Student: The target is a bacterial orotate phosphoribosyltransferase.

Target sequence: MKDYQKRLATLLAQSGALLFRQGLRLKDGRPTPYFVNLGVFRTGRLSWELGRCFADWFVDQGLAGQVDVLLGPSYKGSAMAQAAAMALHLEHGLDLAFDYDRKEAKTHGEHAGKAGMFVTGALGPASRALIIDDVGTSMATKLELLDKVAAHFGAEAPRVVGVALAVDRQQTQAVHDAAGKVVEGARGADALAAFGQKTGLPVWSLLGIRQAAGFLRESGQNVLVEGQWRPLDDELMDRLAQYLAVYGREG

Starting minibinder: GDELSDESYQELMRYYAELIREAKRSGESPEKIRELQDIFESLFGDDGEEYFSKNGMSDFYNFVMSDN

This is the structural model for those sequences.
């Protein structure tokens, strides 16, 4: 594992962003032995450390000189894009801009409506943009963001070079029957692969859940388990492995 | 897809709030209680106050989240 991957796994554990608990269900109806909530990254320290992980990944990926703008889908992605831009400047000497979309269309100024879709104004026709976000299971918000770029710029749309996610849960989408009930044990589409096929854009992640759990287990670090801080054990690793054997992406 | 169901999210709120209540009633250290309260606030933000208020449990929530 890369140093920034170890730091991100440690941040997830220490912050409580990664937690394990029996009886959890996802919104799609599937059971899950764990949950990842990057909403806990709301302090200066945690936001900065996440930004540093993105910056180190960016340089390691060889993207220096290939990207001008970090683009964050609102609202969580906007904070991540700004933190990554600051870390790239302060620690790597790369001075990228950042931008993010509006959730609501501007209601005034027909002349300002087009200028208001992307808030900082850094995104322009000549830009080479990298999308930065927290987690991607459906990729729907990323597709929506691409649609906003195309609608706003038309024929002069900037080049989007790809999508970078902080965490990959390494799972497929749920399958639902005709009544809308989740089909237990069924594997749906690989949304990351489908996004890549539809858009032609690479999708990267800083850290996968298998890597994170493996490192945290091996290092003996405390993780939030049933409300207690303790190391992962064989039973929890087996529950995660069984979950991903059922719902994980093949390969 | 990766969000918790509303039922699981609410159940998690109740679970952590109960951990804080038990810690206070059993006489755990102020440091331990503050740690649990910080976890609760980090995980749930303002959703906890809203949830417990709507369910007639404002006094419970106030006890759990108050200083020692």
């Amino acid at each position: 594992m890369k140093d920034y991957q170890k730091r991100l796994a440690t941040l997830l554990a220490q912050s409580g962003a990664l937690l394990f608990r029996q009886g959890l269900r996802l919104k799609d109806g599937r059971p899950t032995p764990y949950f990842v909530n990057l909403g806990v990254f709301r302090t200066g320290r945690l936001s900065w450390e996440l930004g540093r992980c993105f910056a180190d990944w960016f340089v390691d990926q060889g993207l220096a000189g290939q990207v001008d703008v970090l683009l964050g889908p609102s609202y969580k992605g906007s904070a991540m894009a700004q933190a990554a831009a600051m870390a790239l400047h302060l620690e790597h000497g790369l001075d990228l801009a950042f931008d993010y979309d509006r959730k609501e269309a501007k209601t005034h100024g027909e002349h300002a409506g087009k200028a208001g879709m992307f808030v900082t104004g850094a995104l322009g026709p000549a830009s080479r943009a990298l999308i930065i976000d927290d987690v991607g299971t459906s990729m729907a918000t990323k597709l929506e963001l691409l649609d906003k770029v195309a609608a706003h710029f038309g024929a002069e749309a900037p080049r989007v070079v790809g999508v970078a996610l902080a965490v990959d849960r390494q799972q497929t989408q749920a399958v639902h029957d005709a009544a809308g009930k989740v089909v237990e044990g069924a594997r749906g589409a690989d949304a990351l692969a489908a996004f890549g096929q539809k858009t032609g854009l690479p999708v990267w992640s800083l850290l996968g859940i298998r890597q994170a759990a493996g490192f945290l287990r091996e290092s003996g670090q405390n993780v939030l388990v049933e409300g207690q801080w303790r190391p992962l054990d064989d039973e929890l690793m087996d529950r995660l492995a069984q979950y991903l054997a059922v719902y994980g992406r093949e390969g | 897809g990766d969000e918790l169901s509303d039922e699981s999210y609410q159940e998690l709120m109740r679970y952590y709030a109960e951990l804080i209540r038990e810690a206070k009633r059993s006489g755990e250290s102020p440091e331990k209680i503050r740690e649990l309260q910080d976890i609760f606030e980090s995980l749930f933000g303002d959703d906890g106050e809203e949830y417990f208020s709507k369910n007639g449990m404002s006094d419970f929530y106030n006890f759990v989240m108050s200083d020692n």

Tutor: All structures and binding outcomes here come from evaluating computer-modelled interfaces, not from measurement.

Student: Quick question: do G1->L and E35->V make the binder bind the target better?

Tutor: No, it is predicted to bind worse. Binder position 1, in a loop, only grazes the target before and after, and position 35, in helix 2, does the same at target W229. Binder D2 gains a salt bridge to target R169, so the contacts don't explain the drop.

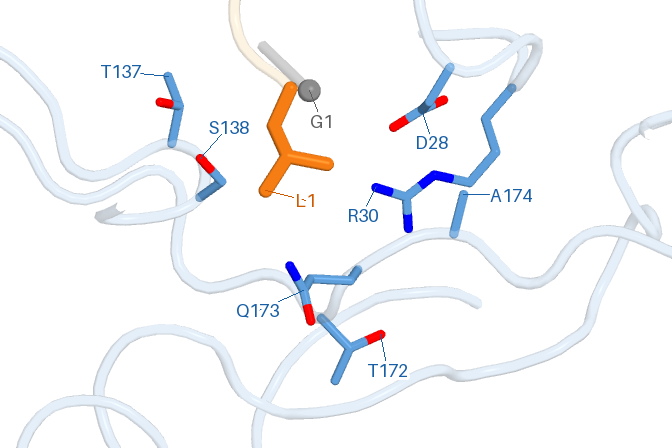
G1->L near target D28, T137 and S138, with the old side chain gray, the new one orange and target residues blue. Throughout, dashed lines are the polar contacts of just the one model drawn; some don't hold up in repeat predictions, and the text doesn't count them.

Student: Does Y16->F make the starting binder stickier?

Tutor: No, it is modelled as about equally sticky. Either ring at this helix 1 position rests against target L224 and G227, which suggests the hydroxyl adds little.

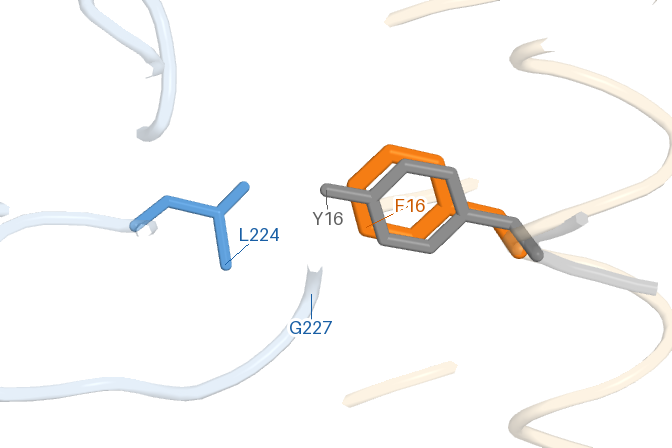
Y16->F beside target L224 and G227.

Student: What's the binding outcome of Y16->F together with S42->A?

Tutor: No meaningful shift is predicted. In helix 2, binder A42 settles against target V40, which serine only skims, while F16 keeps target L224 but loses G227. The starting design remains the current lead.

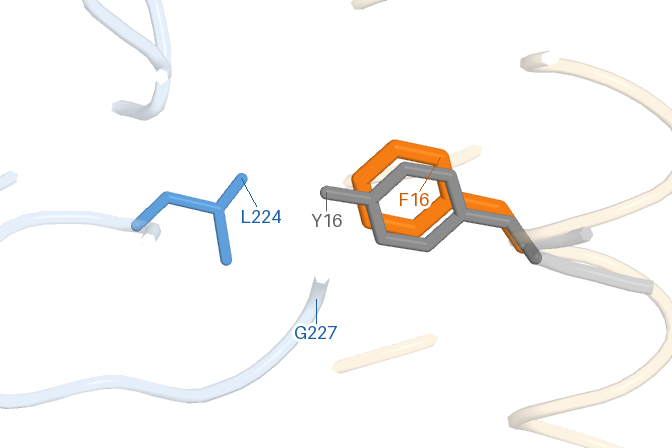
Y16->F in the double mutant, with target L224 and G227.

Student: Do S8->V and Y15->N improve binding?

Tutor: No, predicted binding is far worse. Both sit in helix 1. Binder S8 contacts target L24 and hydrogen-bonds to the R25 backbone, while binder Y15 lies against target R21 and E226 and bonds to the E226 backbone. The mutant can't be placed reliably, so losing the hydroxyl and the ring is only a plausible explanation.

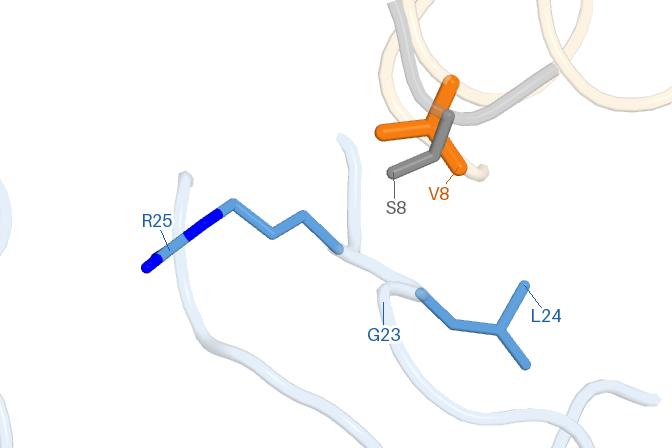
S8->V beside target G23, L24 and R25.

Student: Do L19->D and E35->W make the binder stickier?

Tutor: No, less sticky in the prediction. Binder L19, in helix 1, lies against target G227, and E35 brushes target W229. Burying a charge or crowding in a large ring could hurt, but there is no dependable structure of this mutant to tell.

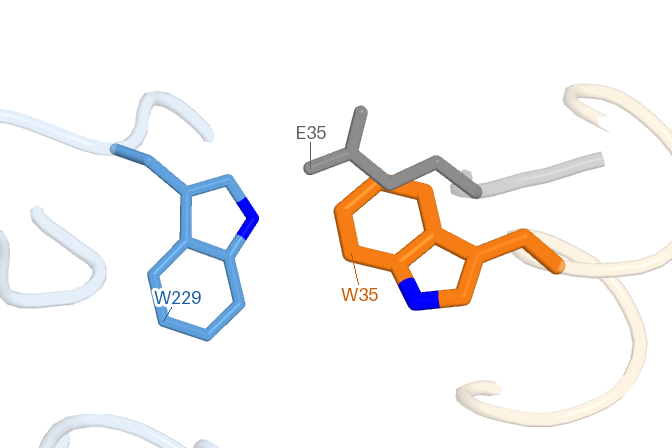
E35->W beside target W229.

Student: What's the outcome of L12->V alone?

Tutor: A reduction in predicted binding. Binder L12 reaches from helix 1 to target R21 and L24. The mutant's placement is uncertain, but valine is shorter and less suited to a helix, so it may fill that space poorly.

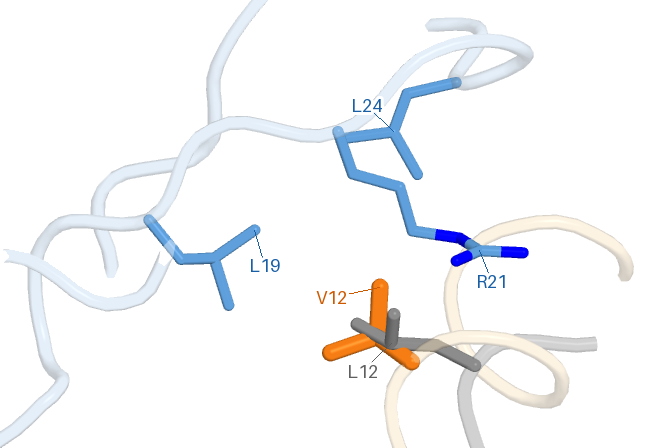
L12->V among target L19, R21 and L24.

Student: Do Y15->D and L43->H make it bind better?

Tutor: Yes, predicted binding goes up, and this mutant becomes the current lead. Binder D15 gives up target E226 but forms a salt bridge with R21. In helix 2, where leucine touches target L19, H43 instead meets target N37 and V40 and hydrogen-bonds to N37 and the G16 backbone. Binder S42 also gains a hydrogen bond to target R42. Histidine seems suited to this partly polar patch, though the two substitutions' effects can't be separated.

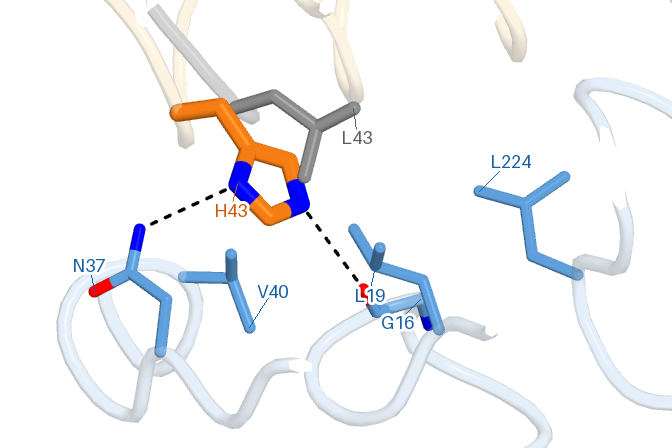
L43->H among target G16, L19, N37 and V40.

Student: Does adding G1->S and S42->A make that lead stickier?

Tutor: Yes, it is computed to be stickier, and both are carried forward. Binder S1 skims target K76, D134 and V135, where glycine has no consistent partner. A42 stays against target V40 and R42 but loses serine's hydrogen bond. Binder D2 also lets go of target T137, and binder L12 of target L24, so the contacts offer no clear reason for the gain.

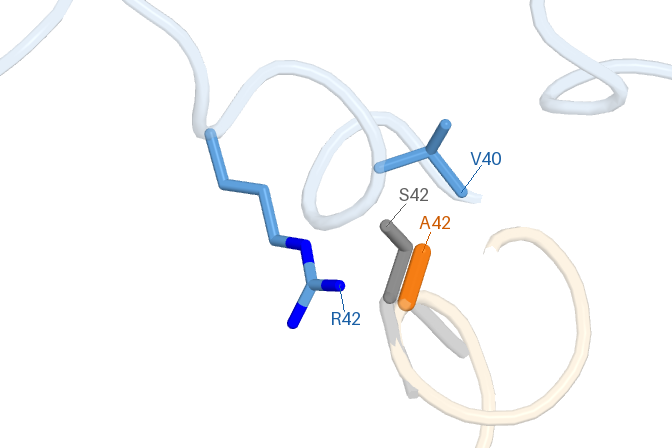
S42->A beside target V40 and R42.

Student: What does L12->H do to binding?

Tutor: It causes a large predicted reduction. In the current lead, L12 touches target L19 and R21, whereas histidine keeps only L19. Binder E35 also loses its hydrogen bond to target W229, and binder I39 parts from target L224. Together with the valine result, this suggests the site needs leucine's shape as well as its nonpolar character.

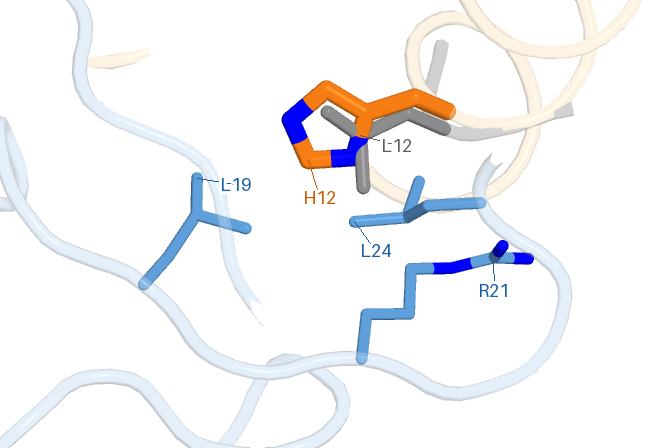
L12->H among target L19, R21 and L24.

Student: Does D15->F make the binder bind better?

Tutor: Yes, modelled binding goes up, and F15 joins the current lead. The salt bridge to target R21 gives way to a ring lying across R21, E226 and G227. Binder E41 gains a backbone hydrogen bond to target R42, while binder L12 loses target R21. Covering this surface appears to be worth more than pairing with its charge.

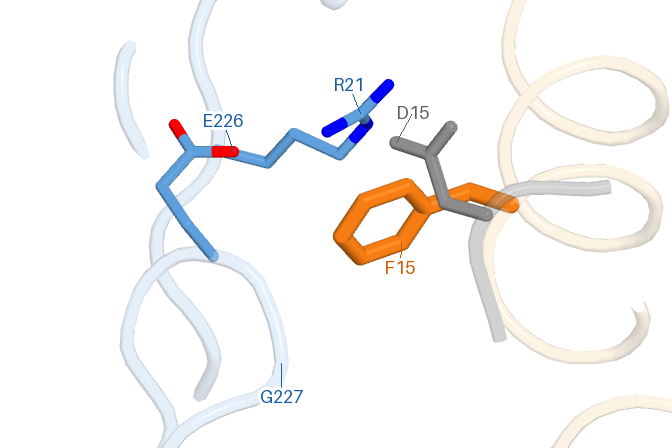
D15->F beside target R21, E226 and G227.

Student: Is it stickier with F15->V and L36->I?

Tutor: No, it is expected to be far less sticky. V15 reaches only target R21, and binder position 36, in helix 2, loses its faint touch on target G227. Binder Y16 shifts from target G227 to target L19, and binder E35 leaves target W229, although L12 regains target L24. Losing the ring is a likely cause, but L36->I may contribute.

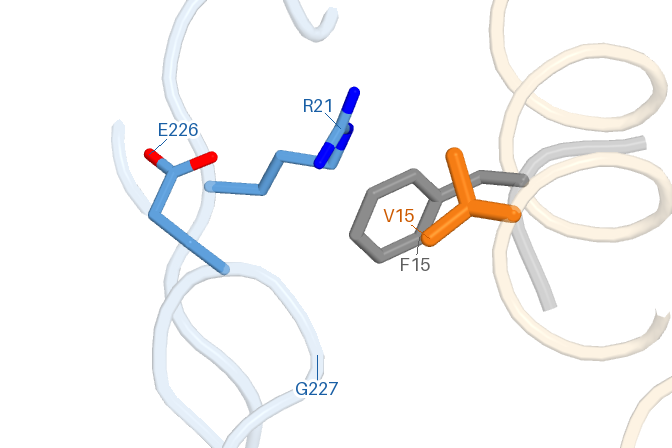
F15->V beside target R21, E226 and G227.

Student: What's the binding outcome of F15->D with E41->M?

Tutor: A predicted reduction. D15 recovers the salt bridge to target R21 but gives up the ring's broader coverage. In helix 2, binder E41 holds target R42 through a salt bridge and a backbone hydrogen bond, while methionine hardly reaches it. Binder E35 again leaves target W229, though E3 gains a salt bridge to target K27. Aspartate already trails phenylalanine at 15, so methionine's share is unclear.

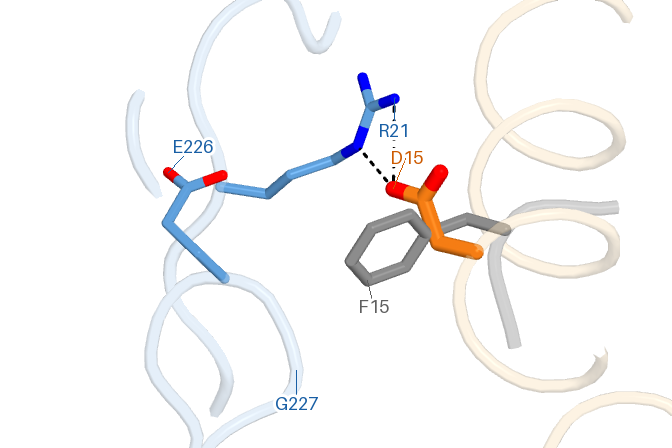
F15->D beside target R21, E226 and G227.

Student: Do E3->D and I39->L improve binding?

Tutor: No, predicted binding stays about the same, and neither is kept. In the binder's opening loop, D3 retains the backbone pairing with target K27 but loses a hydrogen bond to T137. In helix 2, L39 keeps target L224 but not W229. Binder E35, E41 and H43 also shed contacts, so lost contacts evidently don't always carry a cost.

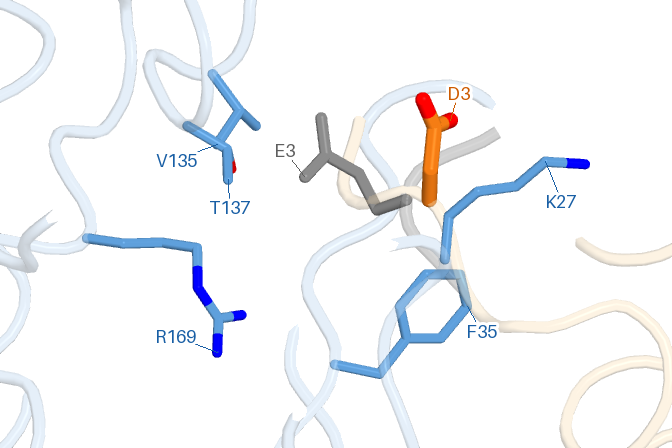
E3->D near target K27, F35 and T137.

Student: Does L4->A make the binder stickier?

Tutor: No, less sticky by the prediction. Binder L4 extends from the loop to target L24 and F35, while alanine reaches only F35. Binder L12 and H43 both lose target L19, and binder E3's new contacts with target L26, F35 and V36 apparently don't compensate. This greasy patch seems to need the larger side chain.

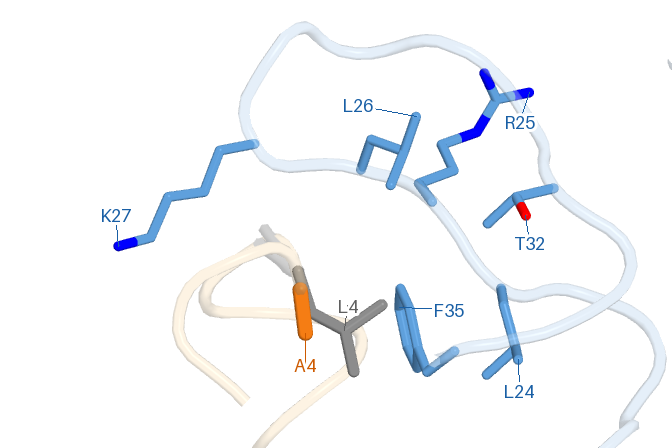
L4->A near target L24, L26 and F35.

Student: What's the outcome of E41->I with A42->E?

Tutor: A reduction in computed binding. I41 loses both the salt bridge and the backbone hydrogen bond to target R42. Binder E42 sits against target V40, as alanine does, without taking over the bridge. Binder E35 and H43 also lose packing with target W229 and L19, respectively. The acid's exact position may matter, though either substitution could be responsible.

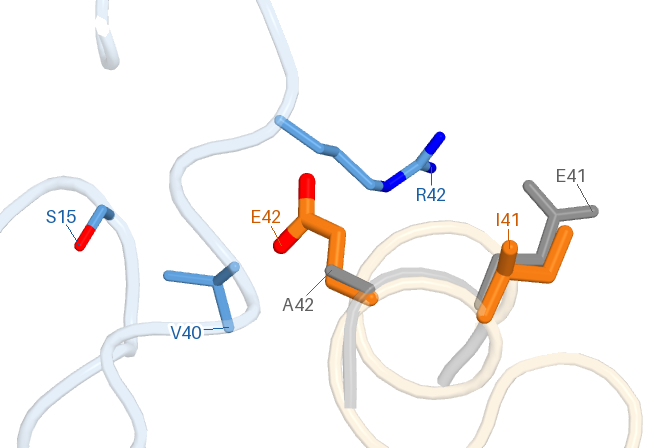
E41->I and A42->E near target S15, V40 and R42.

Student: Which design comes out best overall?

Tutor: The one carrying G1->S, Y15->F, S42->A and L43->H. It is predicted to bind far better than the start, and its interface is modelled with confidence.

Final sequence: SDELSDESYQELMRFYAELIREAKRSGESPEKIRELQDIFEAHFGDDGEEYFSKNGMSDFYNFVMSDN

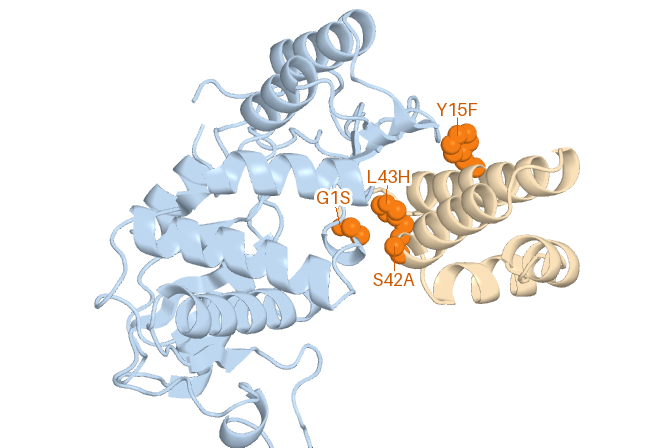
The final complex, with the target pale blue, the binder pale orange and side chains that differ from the start as orange spheres.

Student: So what does this target want from a binder?

Tutor: The predictions favor well-fitted nonpolar side chains bordered by hydrogen bonds. In the loop, binder E3 and S5 pair backbones with target K27 and R25, while L4 covers target L24 and F35. In helix 1, S8 bonds to the target R25 backbone, L12 fits against target L19 and F35, and F15 spans target R21, E226 and G227. Tyrosine or phenylalanine serves at binder position 16. Single substitutions give the clearest support to leucine at 4 and 12, and to phenylalanine over aspartate at 15.

In helix 2, the favored design puts E35 and I39 against target W229, an acid at 41 facing target R42, alanine at 42 on target V40, and histidine at 43 bonding to target G16 and N37. These preferences are less certain because they come from paired substitutions.

The predictions argue against shrinking binder positions 4 or 12, or placing histidine at 12. More tentatively, they disfavor valine at 8, valine or asparagine at 15, aspartate at 19, and nonpolar replacements for the glutamates at 35 and 41.